Biochemist: What surface does this minibinder cover on its target, a bacterial methylmalonyl-CoA epimerase?

Target: MLPEGTAGCVDHIGIAVRDLDEGIALWSDLLGLELERTEEVPQENVRVAFLKLDTAGGVGHIELLAPMSDAGNIARYIARNGPGLHHVAVAARDMGKVMERCRAAGIRLLDETPRTGAGGKQIVFMHPKSGGGVLVEICADED

Starting binder: PTPFERFLEKRAAFLRAVEAGSDAAEGLYLDVMRAFNDVKYLFLDNPGSDDLYADYLQARRLADQSFVAIQAWRRARR

Predicted structure:
Amino acid sequence: MLPEGTAGCVDHIGIAVRDLDEGIALWSDLLGLELERTEEVPQENVRVAFLKLDTAGGVGHIELLAPMSDAGNIARYIARNGPGLHHVAVAARDMGKVMERCRAAGIRLLDETPRTGAGGKQIVFMHPKSGGGVLVEICADED
Amino acid sequence: PTPFERFLEKRAAFLRAVEAGSDAAEGLYLDVMRAFNDVKYLFLDNPGSDDLYADYLQARRLADQSFVAIQAWRRARR
Repeated sequence: MLPEGTAGCVDHIGIAVRDLDEGIALWSDLLGLELERTEEVPQENVRVAFLKLDTAGGVGHIELLAPMSDAGNIARYIARNGPGLHHVAVAARDMGKVMERCRAAGIRLLDETPRTGAGGKQIVFMHPKSGGGVLVEICADED
Repeated sequence: PTPFERFLEKRAAFLRAVEAGSDAAEGLYLDVMRAFNDVKYLFLDNPGSDDLYADYLQARRLADQSFVAIQAWRRARR
């Protein structure tokens, strides 16, 4: 039924914000999503806030992404586009098979091999033109 | 120079500062990452370019190595 290696679900939506506390105030305090935790990803120069999407079924987050410096990718994204929707992440059960299918379809991946992202997950991004202008992340749990 | 050449120049300066134990290493690391972003976005704006894709993939690997180097430098200064 599902394409080989896919999980058929969204893992998270990443939203670029200038200030993490302001983002939390909107998404958690005002809109009611539960703030699970925050995390720094120094290699990417970003702070992340994880907001739960559904506690009853237990899957998915909004990830708020705030720059830690002007040298990071999120800072560059905001400088070009303003704050807003940055990426959509879809889950994979077998990252290698999904990557192989992407390459066979002519998709340029932004990572040659999976890298460690927020929450310790393995991630690969597609070029945004391949996602119809949306930056698509493929993510998988370790192993 | 091209964005990739500028990235390599910034990285070379950064690595020299790391080797020397210089306090300049932090600022130079940020210059490396700014230059890396220039390489990345040139490729993102030109998705069909094999040359820019290759430059981006190489710069990505080298930026990752530079992160390892700055982390080691920070630990050594504790």

Structural biologist: The binder's second helix lies along target residues Asp70 to Arg80 and reaches Leu110 and His127. A loop passes Arg108 and Lys129, and the third helix crosses Glu112 and Arg115 to Pro42 and Gln43. All structures and effects here come from prediction, and real binding may differ.

Biochemist: How does Y41D/L44S change binding?

Structural biologist: It erodes predicted binding severely, leaving no reliable pose. Binder Tyr41 hydrogen-bonds to target Asn73 and rests on Arg76 and Arg80, while binder Leu44 covers target Leu110 and His127. Small polar replacements probably cannot fill either space.

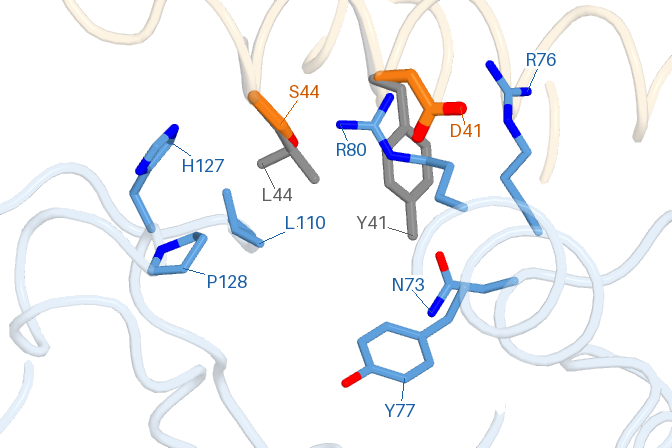
Y41D/L44S overlaid on the starting pose near target Arg76 and His127, with old side chains gray, new ones orange and target residues blue. In every panel, a dashed line is a polar contact in that particular model; a bond that most other predictions lack is treated as absent in the text.

Biochemist: Would L44F/Y56I bind any differently?

Structural biologist: Yes, far more weakly in the prediction, with no credible pose. Isoleucine cannot make binder Tyr56's hydrogen bond to the target's Leu110 backbone, and a rigid ring at 44 may fit poorly.

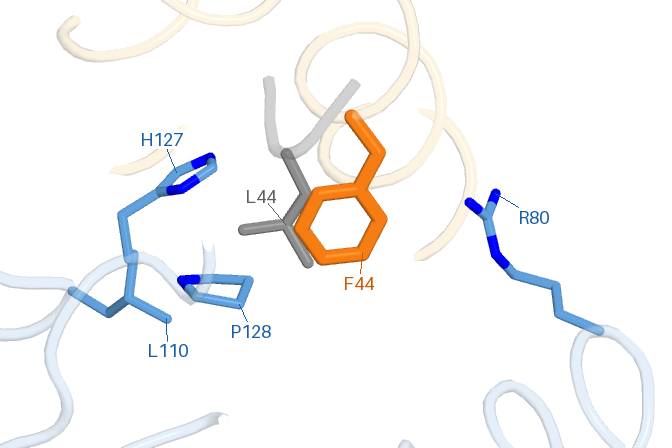
L44F overlaid on the starting pose near target Leu110 and His127.

Biochemist: Can R34A/Y41L/P47L out-bind the starting design?

Structural biologist: No, it is predicted to fall far short, without a dependable pose. It removes binder Arg34's salt bridge to target Asp70, the Tyr41 ring, and Pro47, which nestles against target His127 and Lys129. Any could be responsible.

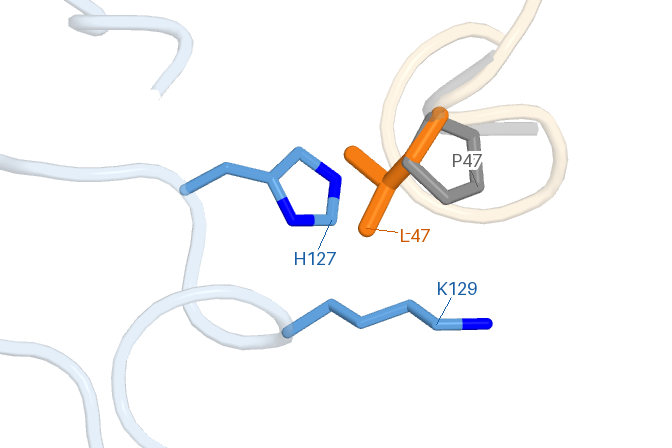
P47L overlaid on the starting pose near target His127 and Lys129.

Biochemist: Is R60H/R61M stronger or weaker?

Structural biologist: Much weaker, as modelled, and its placement is uncertain. The binder's two arginines pair with target Asp111 and Glu112, so this acidic stretch probably favors positive charge.

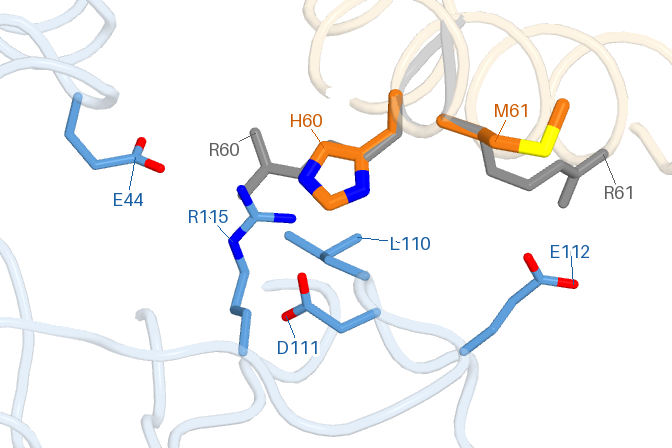
R60H/R61M overlaid on the starting pose near target Asp111 and Glu112.

Biochemist: What does P1M/P47A do?

Structural biologist: It sharply erodes expected binding, and no clear pose emerges. Binder Pro1 has no steady target contact, so suspicion falls on Pro47, whose ring may hold the loop's backbone in place to hydrogen-bond with target Arg108.

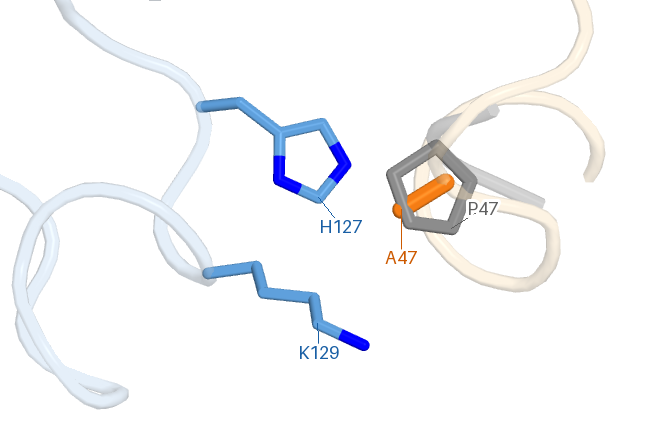
P47A overlaid on the starting pose near target His127 and Lys129.

Biochemist: Would P47K/L57I make a difference?

Structural biologist: Yes, predicted binding is far weaker, with no trustworthy pose. The binder again loses Pro47, now putting a positive charge near target Lys129. Isoleucine may also disturb the contact of binder Leu57 with target Glu112.

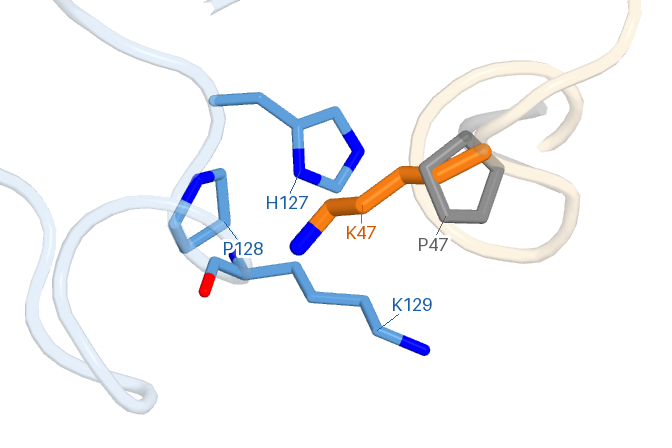
P47K overlaid on the starting pose near target His127, Pro128 and Lys129.

Biochemist: Can L57V/R61Y beat the starting design?

Structural biologist: No, it falls far short in the model and finds no convincing pose. Both binder positions meet target Glu112. Valine has less reach than leucine, and tyrosine cannot replace arginine's salt bridge.

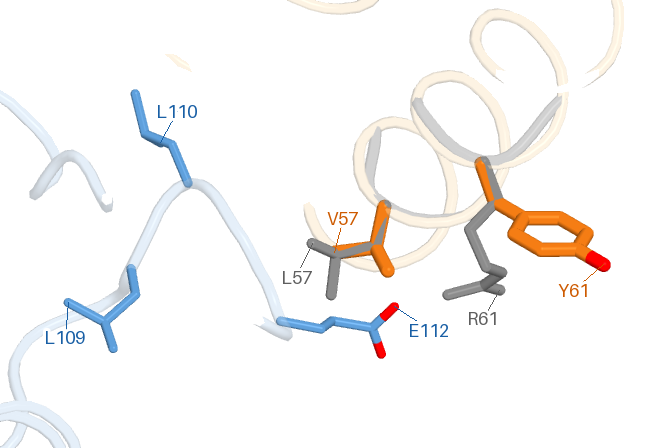
L57V/R61Y overlaid on the starting pose near target Leu110 and Glu112.

Biochemist: Stronger or weaker for K40Y/G48D?

Structural biologist: Stronger, by prediction, so this mutant becomes the working design. Binder Lys40 hydrogen-bonded to target Asn73, whereas tyrosine lies against both Asn73 and Leu110, plausibly burying more surface. Binder Asp48, like the glycine, only grazes target Arg108. Binder Tyr41 loses its bond to target Asn73, while Arg34 gains a backbone hydrogen bond with target Arg76. Neither mutation can take sole credit.

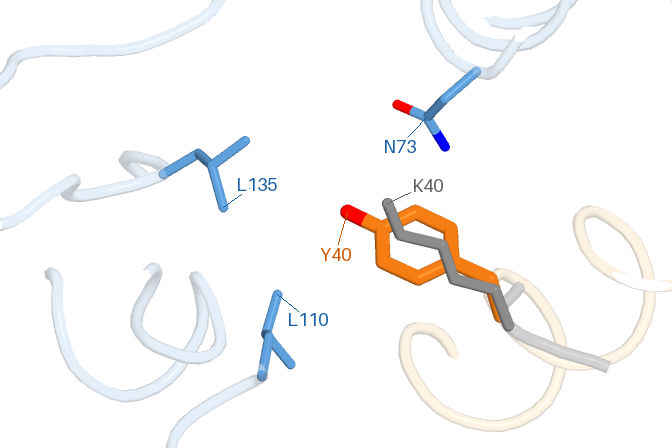
K40Y with target Asn73, Leu110 and Leu135.

Biochemist: How does D38G/S49Y/F67L affect binding?

Structural biologist: It erodes computed binding heavily. The binder loses Asp38's salt bridge to target Arg76 and Ser49's backbone bond to target Arg108. Leucine at 67 keeps target Gln43 but misses Pro42, which phenylalanine covered. Glycine may also loosen the helix.

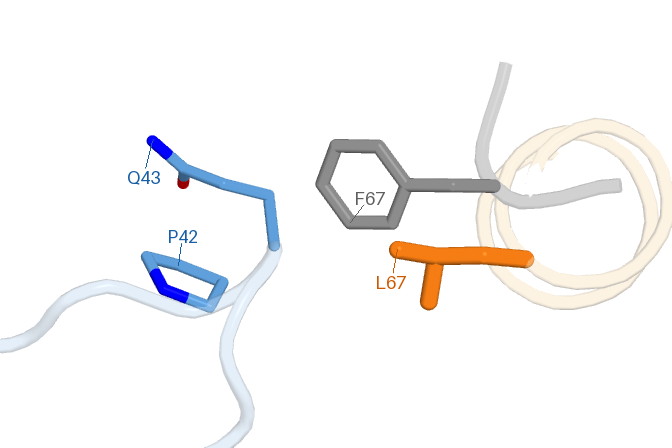
F67L with target Pro42 and Gln43.

Biochemist: Would M33L/F67N differ from the working design?

Structural biologist: Yes, it is expected to bind more weakly. Binder residue 33 still touches target Ala71, but Asn67 loses target Pro42, and binder Asp64 loses its hydrogen bond to target Gln43. That end of the interface seems to loosen.

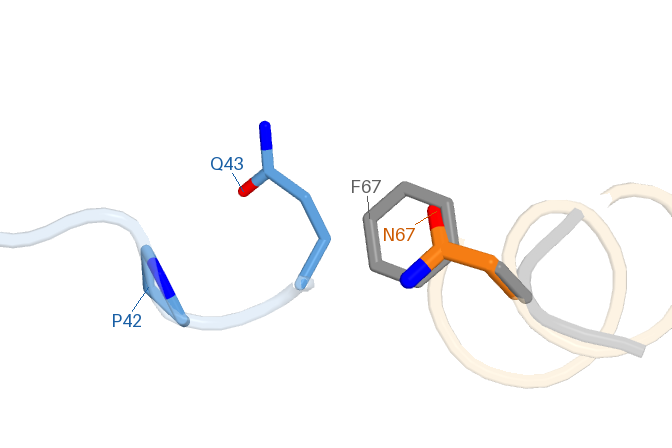
F67N with target Pro42 and Gln43.

Biochemist: Can N37L/F43M/F67K out-bind the working design?

Structural biologist: No, it ties in the prediction and is set aside. Binder Leu37 trades hydrogen bonds to the target's Ala71 and Gly72 backbone for packing on Gly72, Asn73 and Arg76. Binder Met43 keeps target Leu110 but loses Arg108 and His127, and Lys67 misses target Pro42. The new packing may compensate, so losing Pro42 is not always decisive.

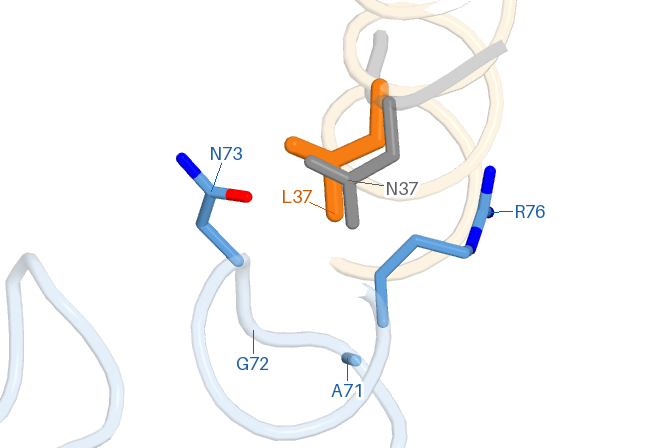
N37L with target Ala71, Gly72, Asn73 and Arg76.

Biochemist: Is T2S/L30F/L44M stronger or weaker?

Structural biologist: Stronger, as modelled, and it becomes the working design. Binder Met44 keeps leucine's contacts with target Leu110 and Pro128 and adds packing on His127, perhaps because its flexible chain adapts to the site. Binder Phe30 covers target Ala71 as leucine did, Ser2 makes no steady contact, and Asn37 gains a hydrogen bond to target Asn73. The contributions cannot be separated.

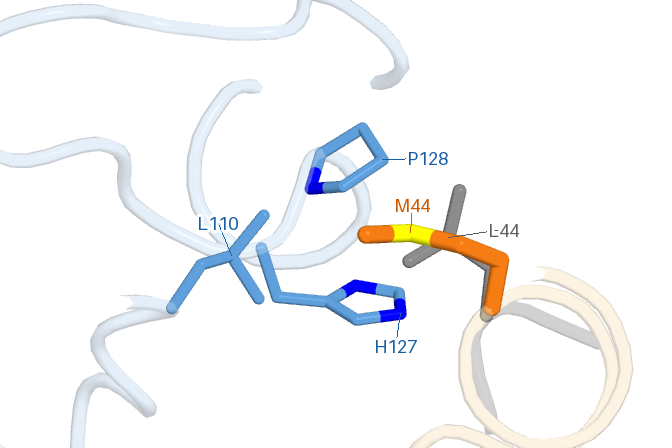
L44M with target Leu110, His127 and Pro128.

Biochemist: What does S49D/R60V do to binding?

Structural biologist: It erodes predicted binding. Binder Asp49 loses the backbone bond to target Arg108. Binder Arg60 leaned on target Arg115 despite their like charges, and short valine hardly reaches it, so lost packing may outweigh any relief from repulsion.

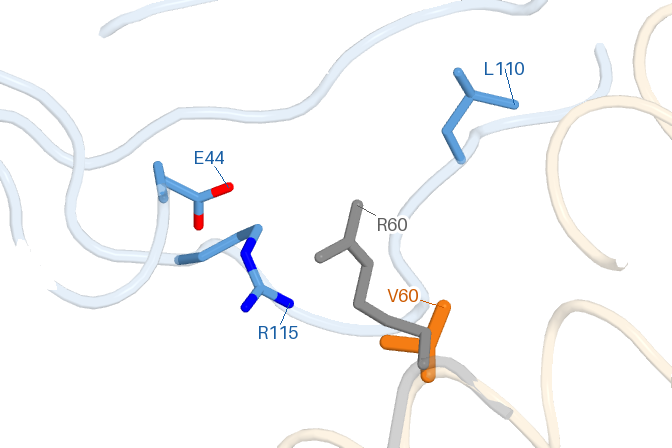
R60V with target Glu44, Leu110 and Arg115.

Biochemist: Would F43Y/A63M bind any differently?

Structural biologist: Yes, more strongly in the model, making it the working design. Binder Tyr43 keeps target Leu110 and His127 but leaves Arg108, Met63 has no steady contact, and binder Asp64 loses its salt bridge to target Arg115. The contacts don't explain the gain.

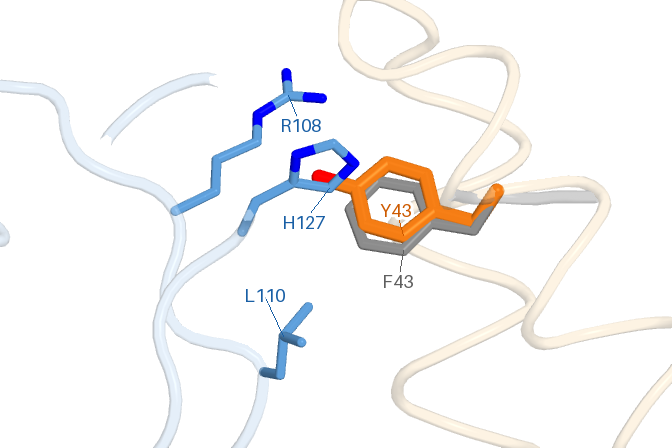
F43Y with target Arg108, Leu110 and His127.

Biochemist: Can Y43F/S49D do better?

Structural biologist: No, it is predicted to tie and is not kept. Binder Phe43 regains target Arg108, while Asp49 loses its backbone bond there. With S49D tolerated here, R60V looks the likelier cause of the S49D/R60V decline.

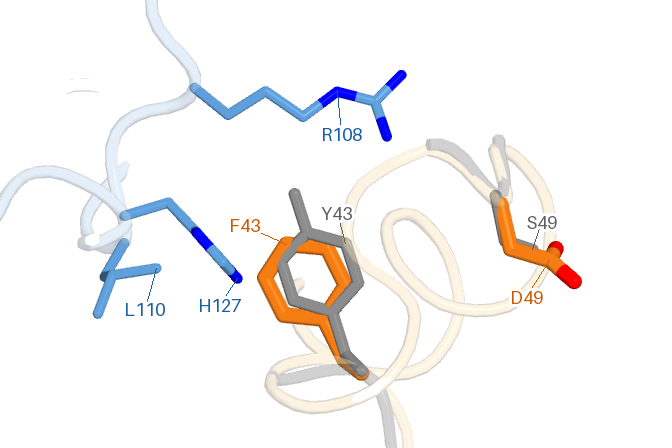
Y43F/S49D with target Arg108, Leu110 and His127.

Biochemist: Stronger or weaker for R61Q/F67L?

Structural biologist: Weaker, by prediction. Neutral Gln61 drops the binder's salt bridge to target Glu112, and Leu67 misses target Pro42. Binder Arg60 picks up target Asp111, but binder Asp48, Ser49 and Asp64 lose their links to target Lys129, Arg108 and Gln43, respectively.

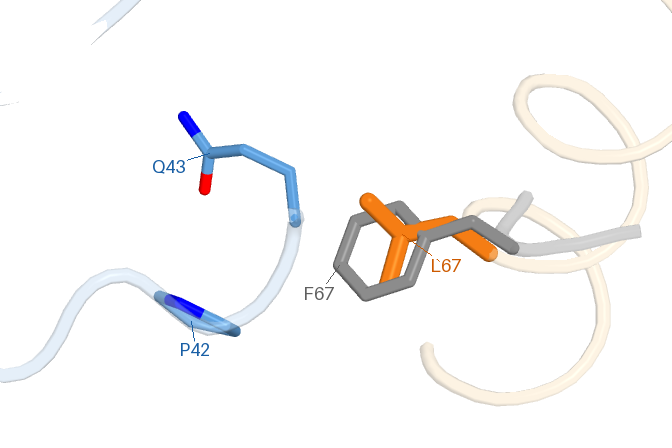
F67L with target Pro42 and Gln43.

Biochemist: How does Y43F/L62E change binding?

Structural biologist: It leaves expected binding about as is, so the working design stays. Binder Phe43 again adds target Arg108, and position 62 has no steady contact either way. Both rings seem acceptable at 43, hinting that A63M contributed to the earlier gain, though nothing isolates it.

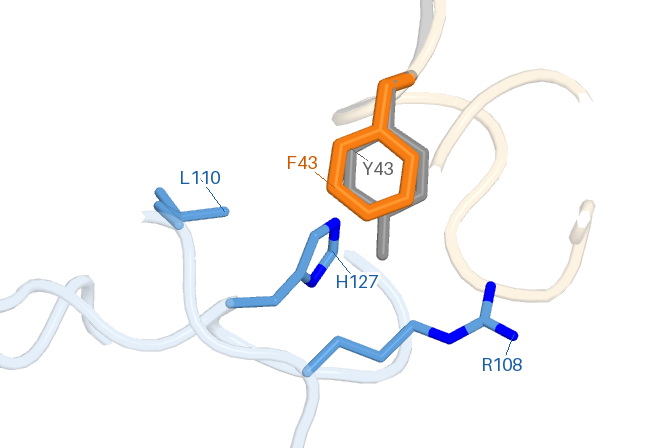
Y43F with target Arg108, Leu110 and His127.

Biochemist: Would R34L/L57M alter binding?

Structural biologist: Yes, it is modelled to bind far more weakly. Binder Leu34 keeps target Ala71 but loses the Asp70 salt bridge and the backbone bond with Arg76. Binder Met57 still touches target Glu112, so the missing arginine is the likelier cause.

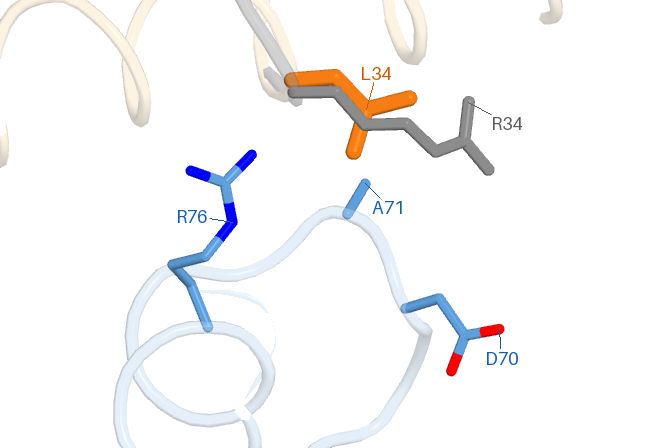
R34L with target Asp70, Ala71 and Arg76.

Biochemist: Can R61L/F67L out-bind the working design?

Structural biologist: No, its predicted binding falls far short. The binder again loses target Glu112 at 61 and Pro42 at 67, along with hydrogen bonds to target Arg108 and Gln43. The drop exceeds that of R61Q/F67L, suggesting that a greasy side chain suits position 61 even less than a neutral polar one.

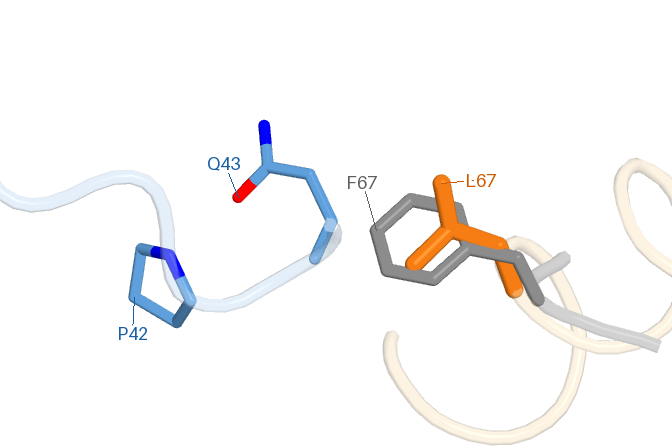
F67L with target Pro42 and Gln43.

Biochemist: Which design comes out best?

Structural biologist: The one combining K40Y/G48D, T2S/L30F/L44M and F43Y/A63M. It is predicted to bind far better than the start, with a confidently modelled interface.

Final binder: PSPFERFLEKRAAFLRAVEAGSDAAEGLYFDVMRAFNDVYYLYMDNPDSDDLYADYLQARRLMDQSFVAIQAWRRARR

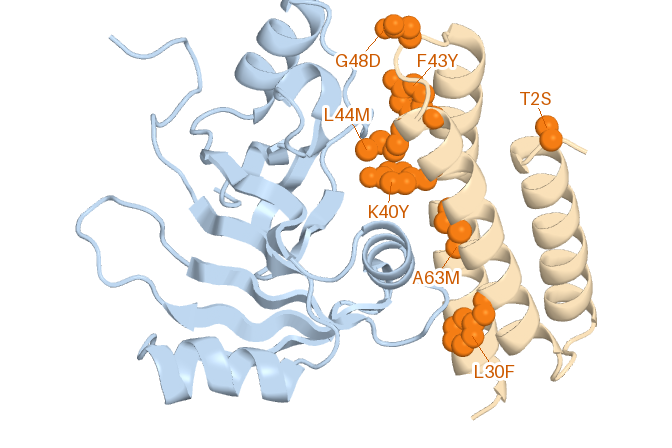
The final complex, with the target pale blue, the binder pale orange and changed side chains as orange spheres.

Biochemist: What does this target want from a binder?

Structural biologist: The predictions favor a hydrophobic and aromatic center: binder Tyr40 on target Asn73, Tyr41 on Arg76 and Arg80, either ring at 43 and flexible Met44 against Leu110 and His127, and Tyr56 bonded to the Leu110 backbone. Pro47 appears to brace the loop, and Phe67 covers target Pro42 and Gln43.

Around that center they favor complementary charges: binder Arg34 and Arg61 for target Asp70 and Glu112, and binder Asp38, Asp45, Asp48 and Asp50 for target Arg76, Arg80, Lys129 and Arg108, respectively. Because the mutations came in groups, individual roles remain inferences. The predictions argue against replacing Pro47, removing the charge at 34 or 61, shortening Arg60, or putting small polar residues at 41 and 44.